Designing a nanobody against an SCP2 domain-containing protein

The target is an SCP2 domain-containing protein from Bacteroidota.

Target sequence: METKPEIAREIVLSLQDRFRPEKLEEGFETIFHFDIEGKNGGQFTAVIEKGACRVSQGLEGEAKCTIKTSDAVYEEIELGKRSAEMAFMMGKIKVSDLNEMLKFTKLFKRLF

Starting nanobody, numbered sequentially along the chain: QVQLVESGGGLVQAGGSLRLSCAVSGRSFSNYIFGWFRQAPGKEREFVAGILWSVPFTYVADSAKGRFTISRDNAKNSVYLQMDSLKPEDTALYYCAARRIEKYDYDDGPESSFYWGQGTQVTVSS

The two are predicted to dock like this:
Amino acid sequence: METKPEIAREIVLSLQDRFRPEKLEEGFETIFHFDIEGKNGGQFTAVIEKGACRVSQGLEGEAKCTIKTSDAVYEEIELGKRSAEMAFMMGKIKVSDLNEMLKFTKLFKRLF
Amino acid sequence: QVQLVESGGGLVQAGGSLRLSCAVSGRSFSNYIFGWFRQAPGKEREFVAGILWSVPFTYVADSAKGRFTISRDNAKNSVYLQMDSLKPEDTALYYCAARRIEKYDYDDGPESSFYWGQGTQVTVSS
């Protein structure tokens, strides 16, 4: 039985290990910033370039898309307790570029 | 400002259909989400369906999935909710709503909130 991360910062950092390079469209490169508020959150950068994904702490570089939400909302979404689409529609998650977000999310295994 | 006016509510028998319309007026809506909410007596307002103005992206809440369809006609500045297979549990005041999509650090004004219409009553009899 694999232990999955339960708090937001660990879930964001786990993206690197959940990356599915076989889903990557040729030449797609991006930089994402995650700004997760709350005690279980933090700021992170996910970079996809040259067929690889790296996730680090901090807001580095110029992001093509920035995601801002609370640790609780992010955890609920990633753990399957809340619809990402509904959270976006209700204003619980701010996304600077929806099309980039949609491309990005398809590249990772779900936690559950 | 964005202004929303609902119409199309009424009394309908269970199993019937209604189409709600929302006339939208105001400025450009390219960065807006439009949606329908409903509130039954004694309950909290709940999200029913949403649609983006500029791209073909929709969401329908689980309680309405398969029965309700949201659509828009950009040329007529209108958003629609087609409600089929109506049940007494669908009885509620239905609101059209709109919200601007916020980008991180670009909107330091008031927190994003919905503009609301006046509501249109839908009553489903058994």

All complexes here are computer models, and the binding outcomes are predicted from them rather than measured.

1. What happens when the starting nanobody takes I to Y at position 51, Y to L at 59 and R to M at 99? Result: predicted binding is reduced, and the starting design stays as the current lead. Its Y59, in CDR2, rests against target S83, E85 and M86, while I51 only grazes M89. Its R99, in CDR3, hydrogen-bonds to the target backbone at F88 and M89, which a methionine side chain cannot do. The variant has no reliable pose, and no single edit can be blamed.

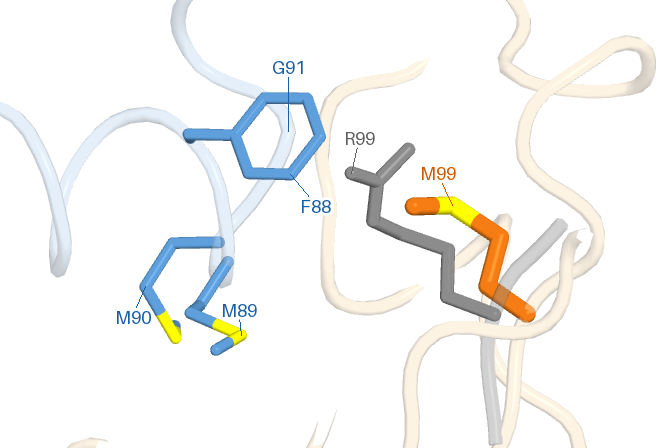
R to M at position 99, overlaid on the earlier pose beside target F88, M89, M90 and G91, with the old side chain gray, the new one orange and the target blue. Dashes in these pictures mark polar contacts in a single prediction; the text follows the consensus of the predictions, so the two can differ.

2. What does L to Q at position 52 do? Result: the variant is a poorer predicted binder. This CDR2 leucine lightly touches target F88 and L98. A polar amide may suit those greasy neighbors less well, though the new complex is too uncertain to show it.

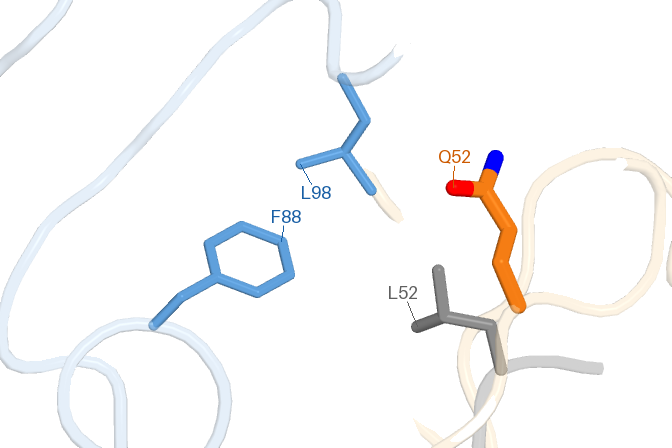
L to Q at position 52, near target F88 and L98.

3. How about I to F at position 33, E to M at 102, K to V at 103 and Y to I at 104? Result: predicted binding is reduced. In the current lead, I33 of CDR1 meets target F88 and M89, while E102 and K103 of CDR3 meet target K94 and S96. Binder Y104 hydrogen-bonds to target D35 and lies against T66 and K68. Without a dependable new pose, the cause remains open.

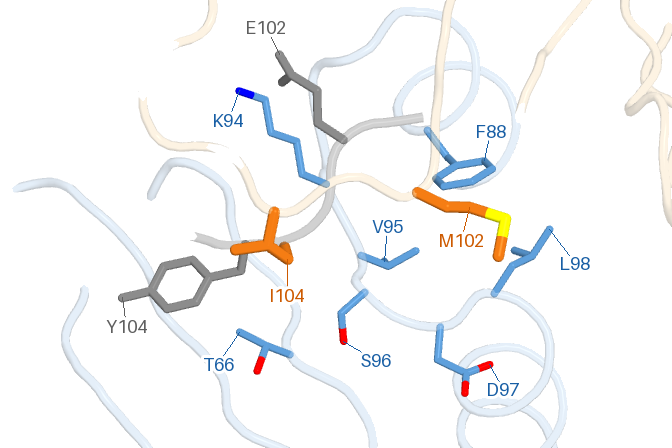
Y to I at position 104 and E to M at 102, with target T66, F88 and K94 through L98.

4. What comes of R to K at position 99 alone? Result: this is a poorer predicted binder. Lysine keeps the positive charge, so charge alone seems insufficient. Arginine's reach and branched hydrogen-bond donors probably fit the target backbone at F88 and M89 better, although the lysine's placement is uncertain.

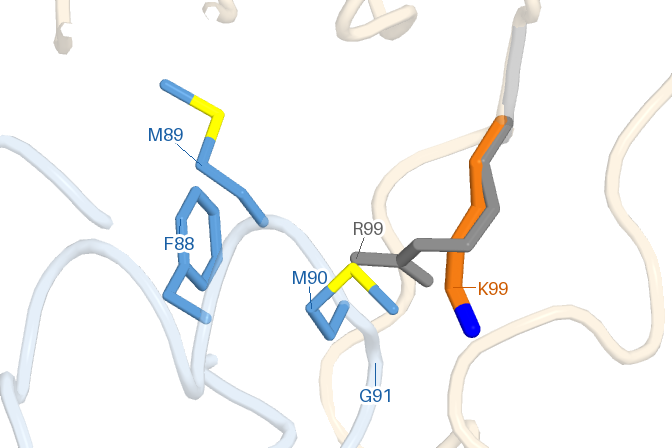
R to K at position 99, overlaid on the earlier pose beside target F88 through G91.

5. What follows from G to E at position 50? Result: predicted binding is reduced. This CDR2 glycine sits just within reach of target M89. The variant cannot be placed reliably, but there may be little room here for a side chain.

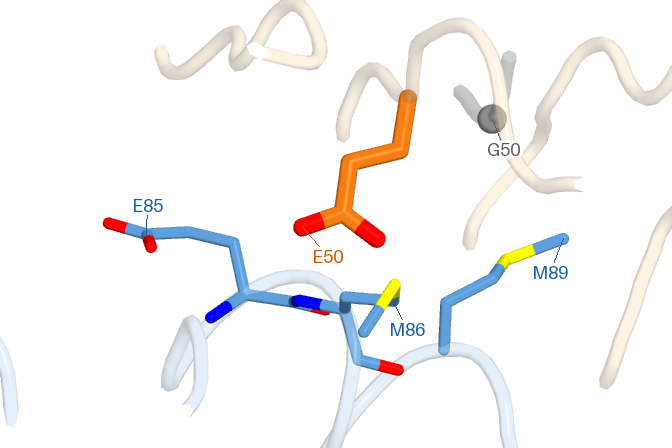
G to E at position 50, with target E85, M86 and M89.

6. How do E to D at position 102, D to E at 107 and S to Y at 113 fare? Result: predicted binding is improved, and these CDR3 edits enter the current lead. Positions 107 and 113 previously made no lasting contact. Now binder E107 forms a backbone hydrogen bond with target K92, while Y113 bonds to the backbone of target M89 and leans on M90, which binder F114 leaves. Binder L52 settles against target F88 and M89, and the shorter D102 only brushes K94. The new bonds plausibly help, but no edit is tested alone.

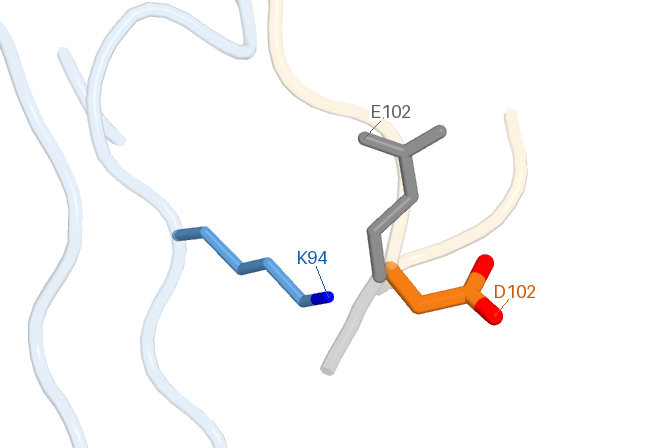
E to D at position 102, beside target K94.

7. What about T to S at position 58, P to L at 110 and F to E at 114? Result: this better predicted binder becomes the current lead. In CDR3, L110 presses against target M90, which proline hardly reached, a sensible pairing of flexible hydrophobic chains. Position 58 still skims target M89, and 114 stays out of steady contact. Elsewhere, binder Y59 gains a hydrogen bond to target S83, Y104 reaches target G91 and Y106 reaches target T69, while binder I33, F57 and I101 lose some packing. The gain belongs to the edits as a set.

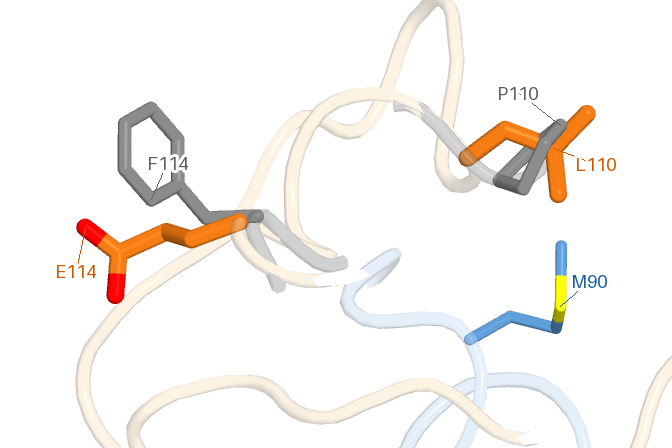
P to L at position 110 and F to E at 114, with target M90.

8. What does G to Y at position 50 do? Result: predicted binding is greatly reduced. No trustworthy pose emerges. Since both an acidic and an aromatic replacement fare badly, limited space beside target M89 is a reasonable inference.

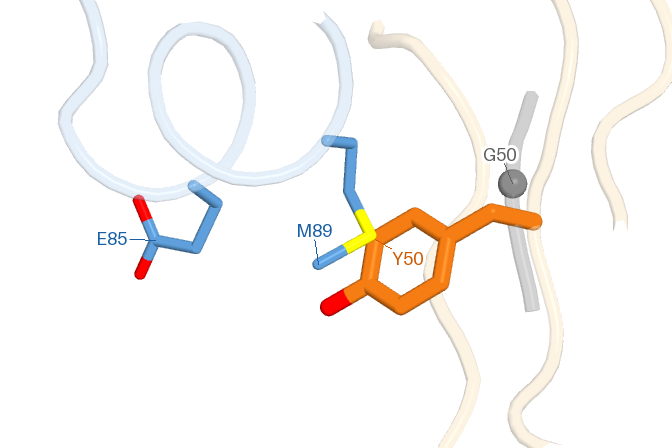
G to Y at position 50, near target E85 and M89.

9. What is the effect of S to A at position 112? Result: predicted binding is essentially unchanged, and the serine stays. Its hydroxyl bonds from CDR3 to the backbone of target M90, whereas alanine merely brushes M90 and G91. Either that bond adds little, or renewed contact between binder I101 and target F88 compensates.

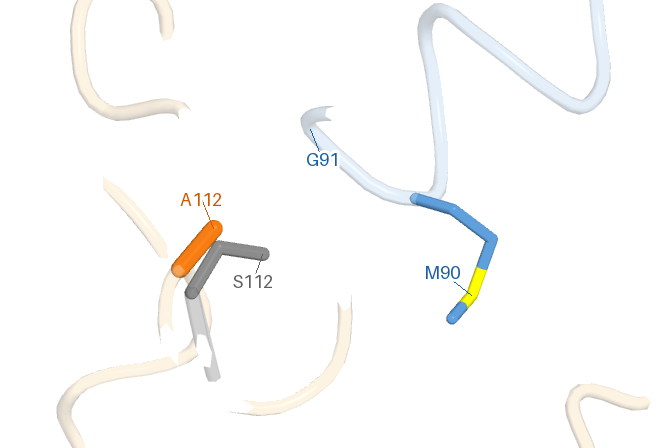
S to A at position 112, beside target M90 and G91.

10. What happens with F to L at position 29, V to E at 55, Y to V at 104 and D to N at 108? Result: predicted binding is improved, and all are carried forward. Binder V104 covers target G91 and K94 as tyrosine did, suggesting that a ring is unnecessary there. Binder L29 makes no steady contact, and E55 and N108 only graze target L98 and K92. Binder F57 regains target E85, while L52 loses target M89 and Y106 loses target E37. These contacts do not clearly explain the gain.

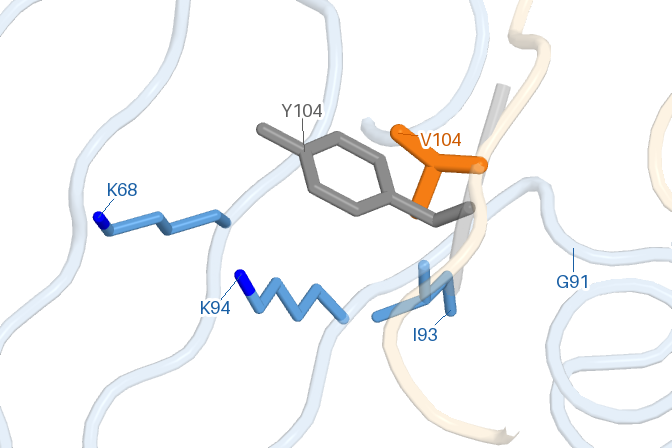
Y to V at position 104, with target K68, G91, I93 and K94.

11. How about S to Y at position 58, K to A at 103, Y to S at 106 and G to L at 109? Result: the variant is a far poorer predicted binder. In CDR3, Y106 lies across target T69, S70 and K92, with a backbone hydrogen bond to K92. Serine keeps none of this. The pose shifts, and binder V104 and L110 come away from target G91 and M90. Losing the ring is a likely contributor, though the other edits, all at lightly touching positions, may share the blame.

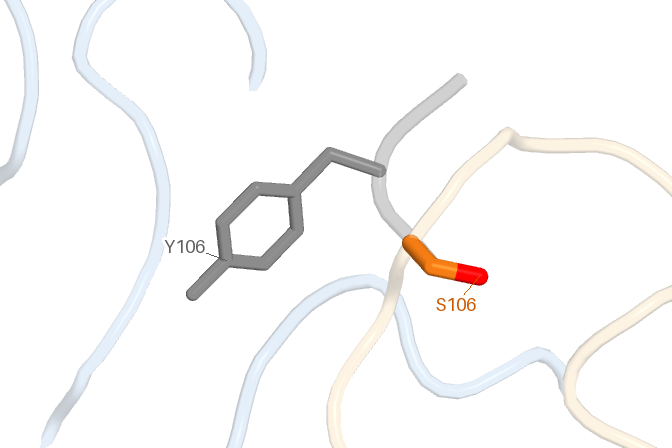
Y to S at position 106, with the old binder overlaid on the new pose and no target residue near enough to draw.

12. What comes of F to L at position 57, D to L at 102 and V to K at 104? Result: predicted binding is sharply reduced. In CDR2, F57 spans target E85, F88, M89, L98 and L102, while leucine retains only F88 and M89. The binder's new L102 finds target V95, but K104 scarcely reaches target K94, perhaps because like charges repel. Backbone hydrogen bonds from binder positions 105 through 107 to target G91 and K92 also disappear, so either loop could be responsible.

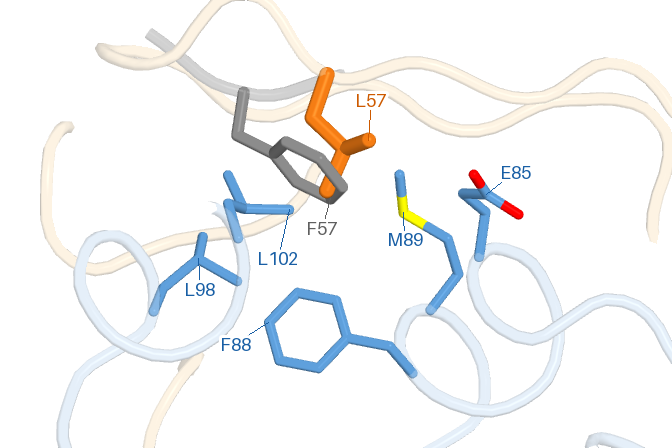
F to L at position 57, among target E85, F88, M89, L98 and L102.

13. How do I to T at position 33, S to N at 58 and Y to F at 106 fare? Result: predicted binding is about the same, and the current lead stands. Binder F106 keeps tyrosine's contacts and adds target E37 and K68. Position 33 trades target F88 for M89, which N58 barely reaches. Gains and losses may be canceling.

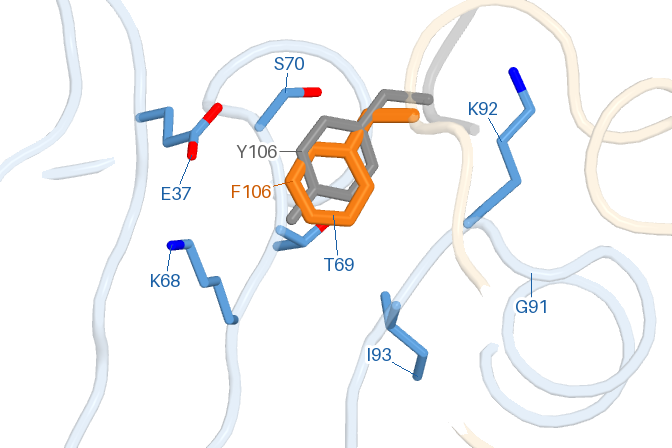
Y to F at position 106, with target E37, K68, T69, S70 and K92.

14. What does Y to F at position 106 do by itself? Result: the variant is a better predicted binder and becomes the current lead. The ring again adds target E37 and K68, and binder L52 returns to target M89. Without its hydroxyl, the ring may sit more snugly against the carbon portions of these polar side chains. The edits at 33 and 58 together apparently masked this benefit in the previous variant.

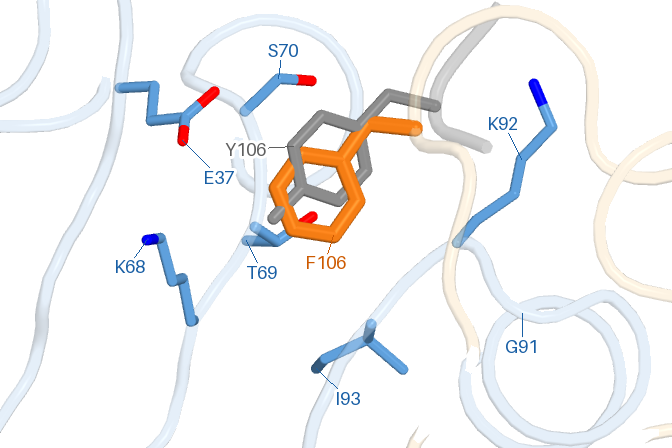
Y to F at position 106, beside target E37, K68 through S70 and G91 through I93.

15. What about I to M at position 51, Y to R at 59 and F to I at 106? Result: predicted binding is reduced. Binder R59 gains a salt bridge with target E85 but gives up the hydrogen bond to S83. Binder I106 keeps its backbone bond yet stops packing against target E37, K68 and K92, and position 51 remains peripheral. The salt bridge seems not to make up for the losses.

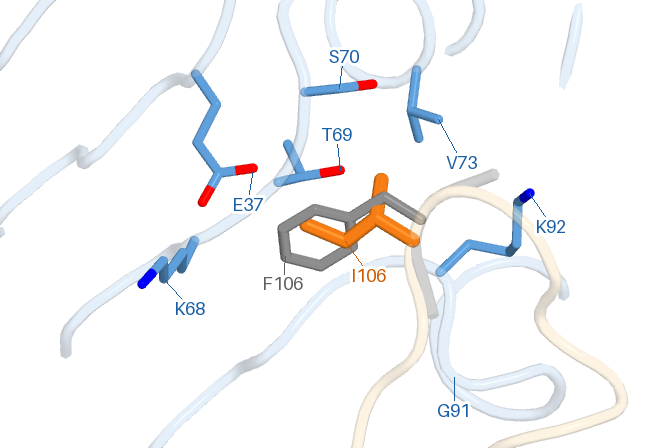
F to I at position 106, with target E37, K68, T69, S70 and K92.

16. What follows from E to Y at position 55? Result: predicted binding is roughly unchanged, so glutamate is kept. Where it only skims target N99, the CDR2 tyrosine hydrogen-bonds to N99 and rests on L98. Binder L110 loses its hold on target M90, however, which may offset the added contact.

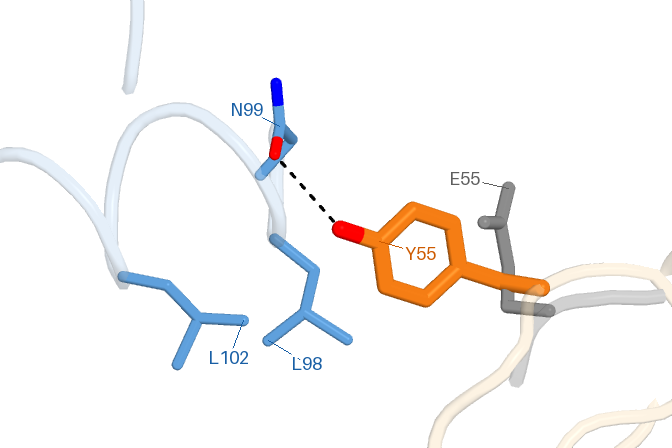
E to Y at position 55, near target L98, N99 and L102.

17. What happens with S to R at position 58, F to M at 106 and E to K at 107? Result: this is a poorer predicted binder. Backbone bonds from 106 and 107 to target K92 survive, and R58 only grazes target M89. Binder M106 no longer packs against K92, and L52 slips off M89. The missing ring or the positive charge placed near target K92 could each contribute.

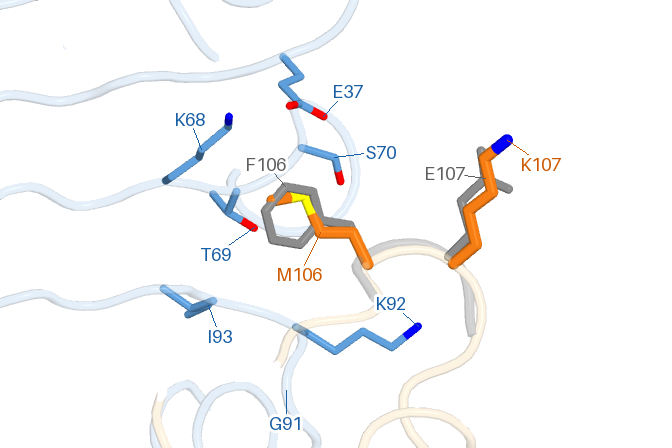
F to M at position 106 and E to K at 107, with target E37, K68, T69, S70 and K92.

18. How about F to S at position 57, Y to S at 59, D to S at 105 and L to E at 110? Result: predicted binding is reduced. The small CDR2 serines give up close packing on target F88, M89 and L98, along with the bond to S83. Charged E110 hardly meets target M90, which framework F37 also leaves. Binder S105 retains the main-chain bond to target G91, but F106 loses its bond to K92. Thinner hydrophobic coverage is a plausible cause.

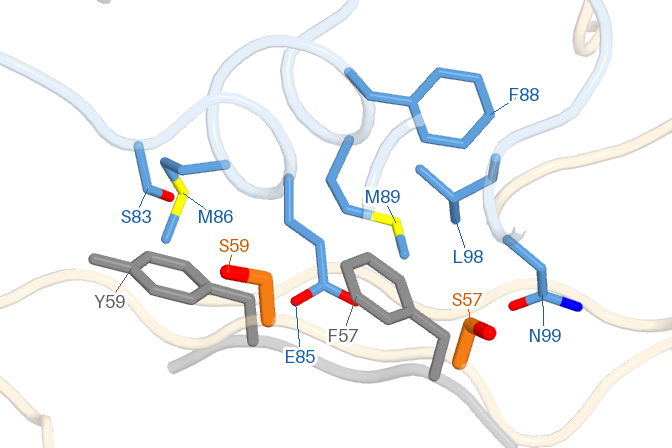
Y to S at position 59 and F to S at 57, with target S83, E85, M86, F88, M89 and L98.

19. What is the effect of I to V at position 33? Result: predicted binding stays much the same, and isoleucine is retained. The shorter valine loses target F88 and only brushes M89. Binder R99 adds a bond to the M89 backbone while binder L52 and L110 lose some packing, so the changes may balance.

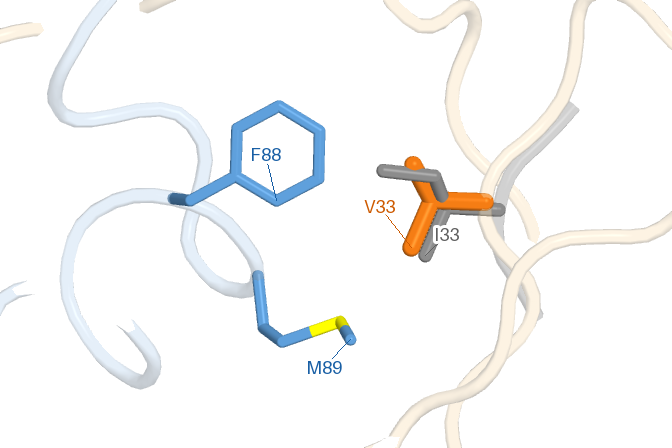
I to V at position 33, beside target F88 and M89.

The best design overall is variant 14, a far better predicted binder than the start, with a confidently modeled interface. It combines the edits of variants 6, 7, 10 and 14.

Final sequence: QVQLVESGGGLVQAGGSLRLSCAVSGRSLSNYIFGWFRQAPGKEREFVAGILWSEPFSYVADSAKGRFTISRDNAKNSVYLQMDSLKPEDTALYYCAARRIDKVDFENGLESYEYWGQGTQVTVSS

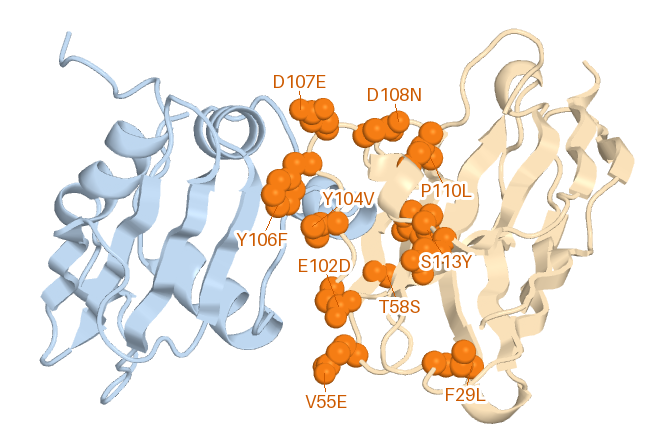
The whole final complex, with the target pale blue, the binder pale orange and side chains that differ from the start as orange spheres.

The predictions favor a binder that wraps target M86, F88, M89 and M90 in hydrophobic and aromatic side chains. Framework F37 and F47, CDR2 L52, F57 and Y59, and CDR3 L110 and Y113 provide that cover. Arginine is preferred at binder position 99, where it bonds to the target backbone, and glycine at 50, where space appears tight.

They also favor backbone hydrogen bonds from binder positions 105 through 107 to the target's G91 and K92 loop, with phenylalanine at 106 reaching across to the neighboring strands. That phenylalanine is the only edit shown to improve predicted binding on its own. Valine at 33, tyrosine at 55 and alanine at 112 are tolerated without clear benefit.

The clearest things to avoid are large side chains at binder position 50, glutamine at 52 and lysine at 99. Combined edits also argue, less directly, against removing the rings at 57, 59 and 106, putting a charge at 110, or placing lysines beside target K92 and K94.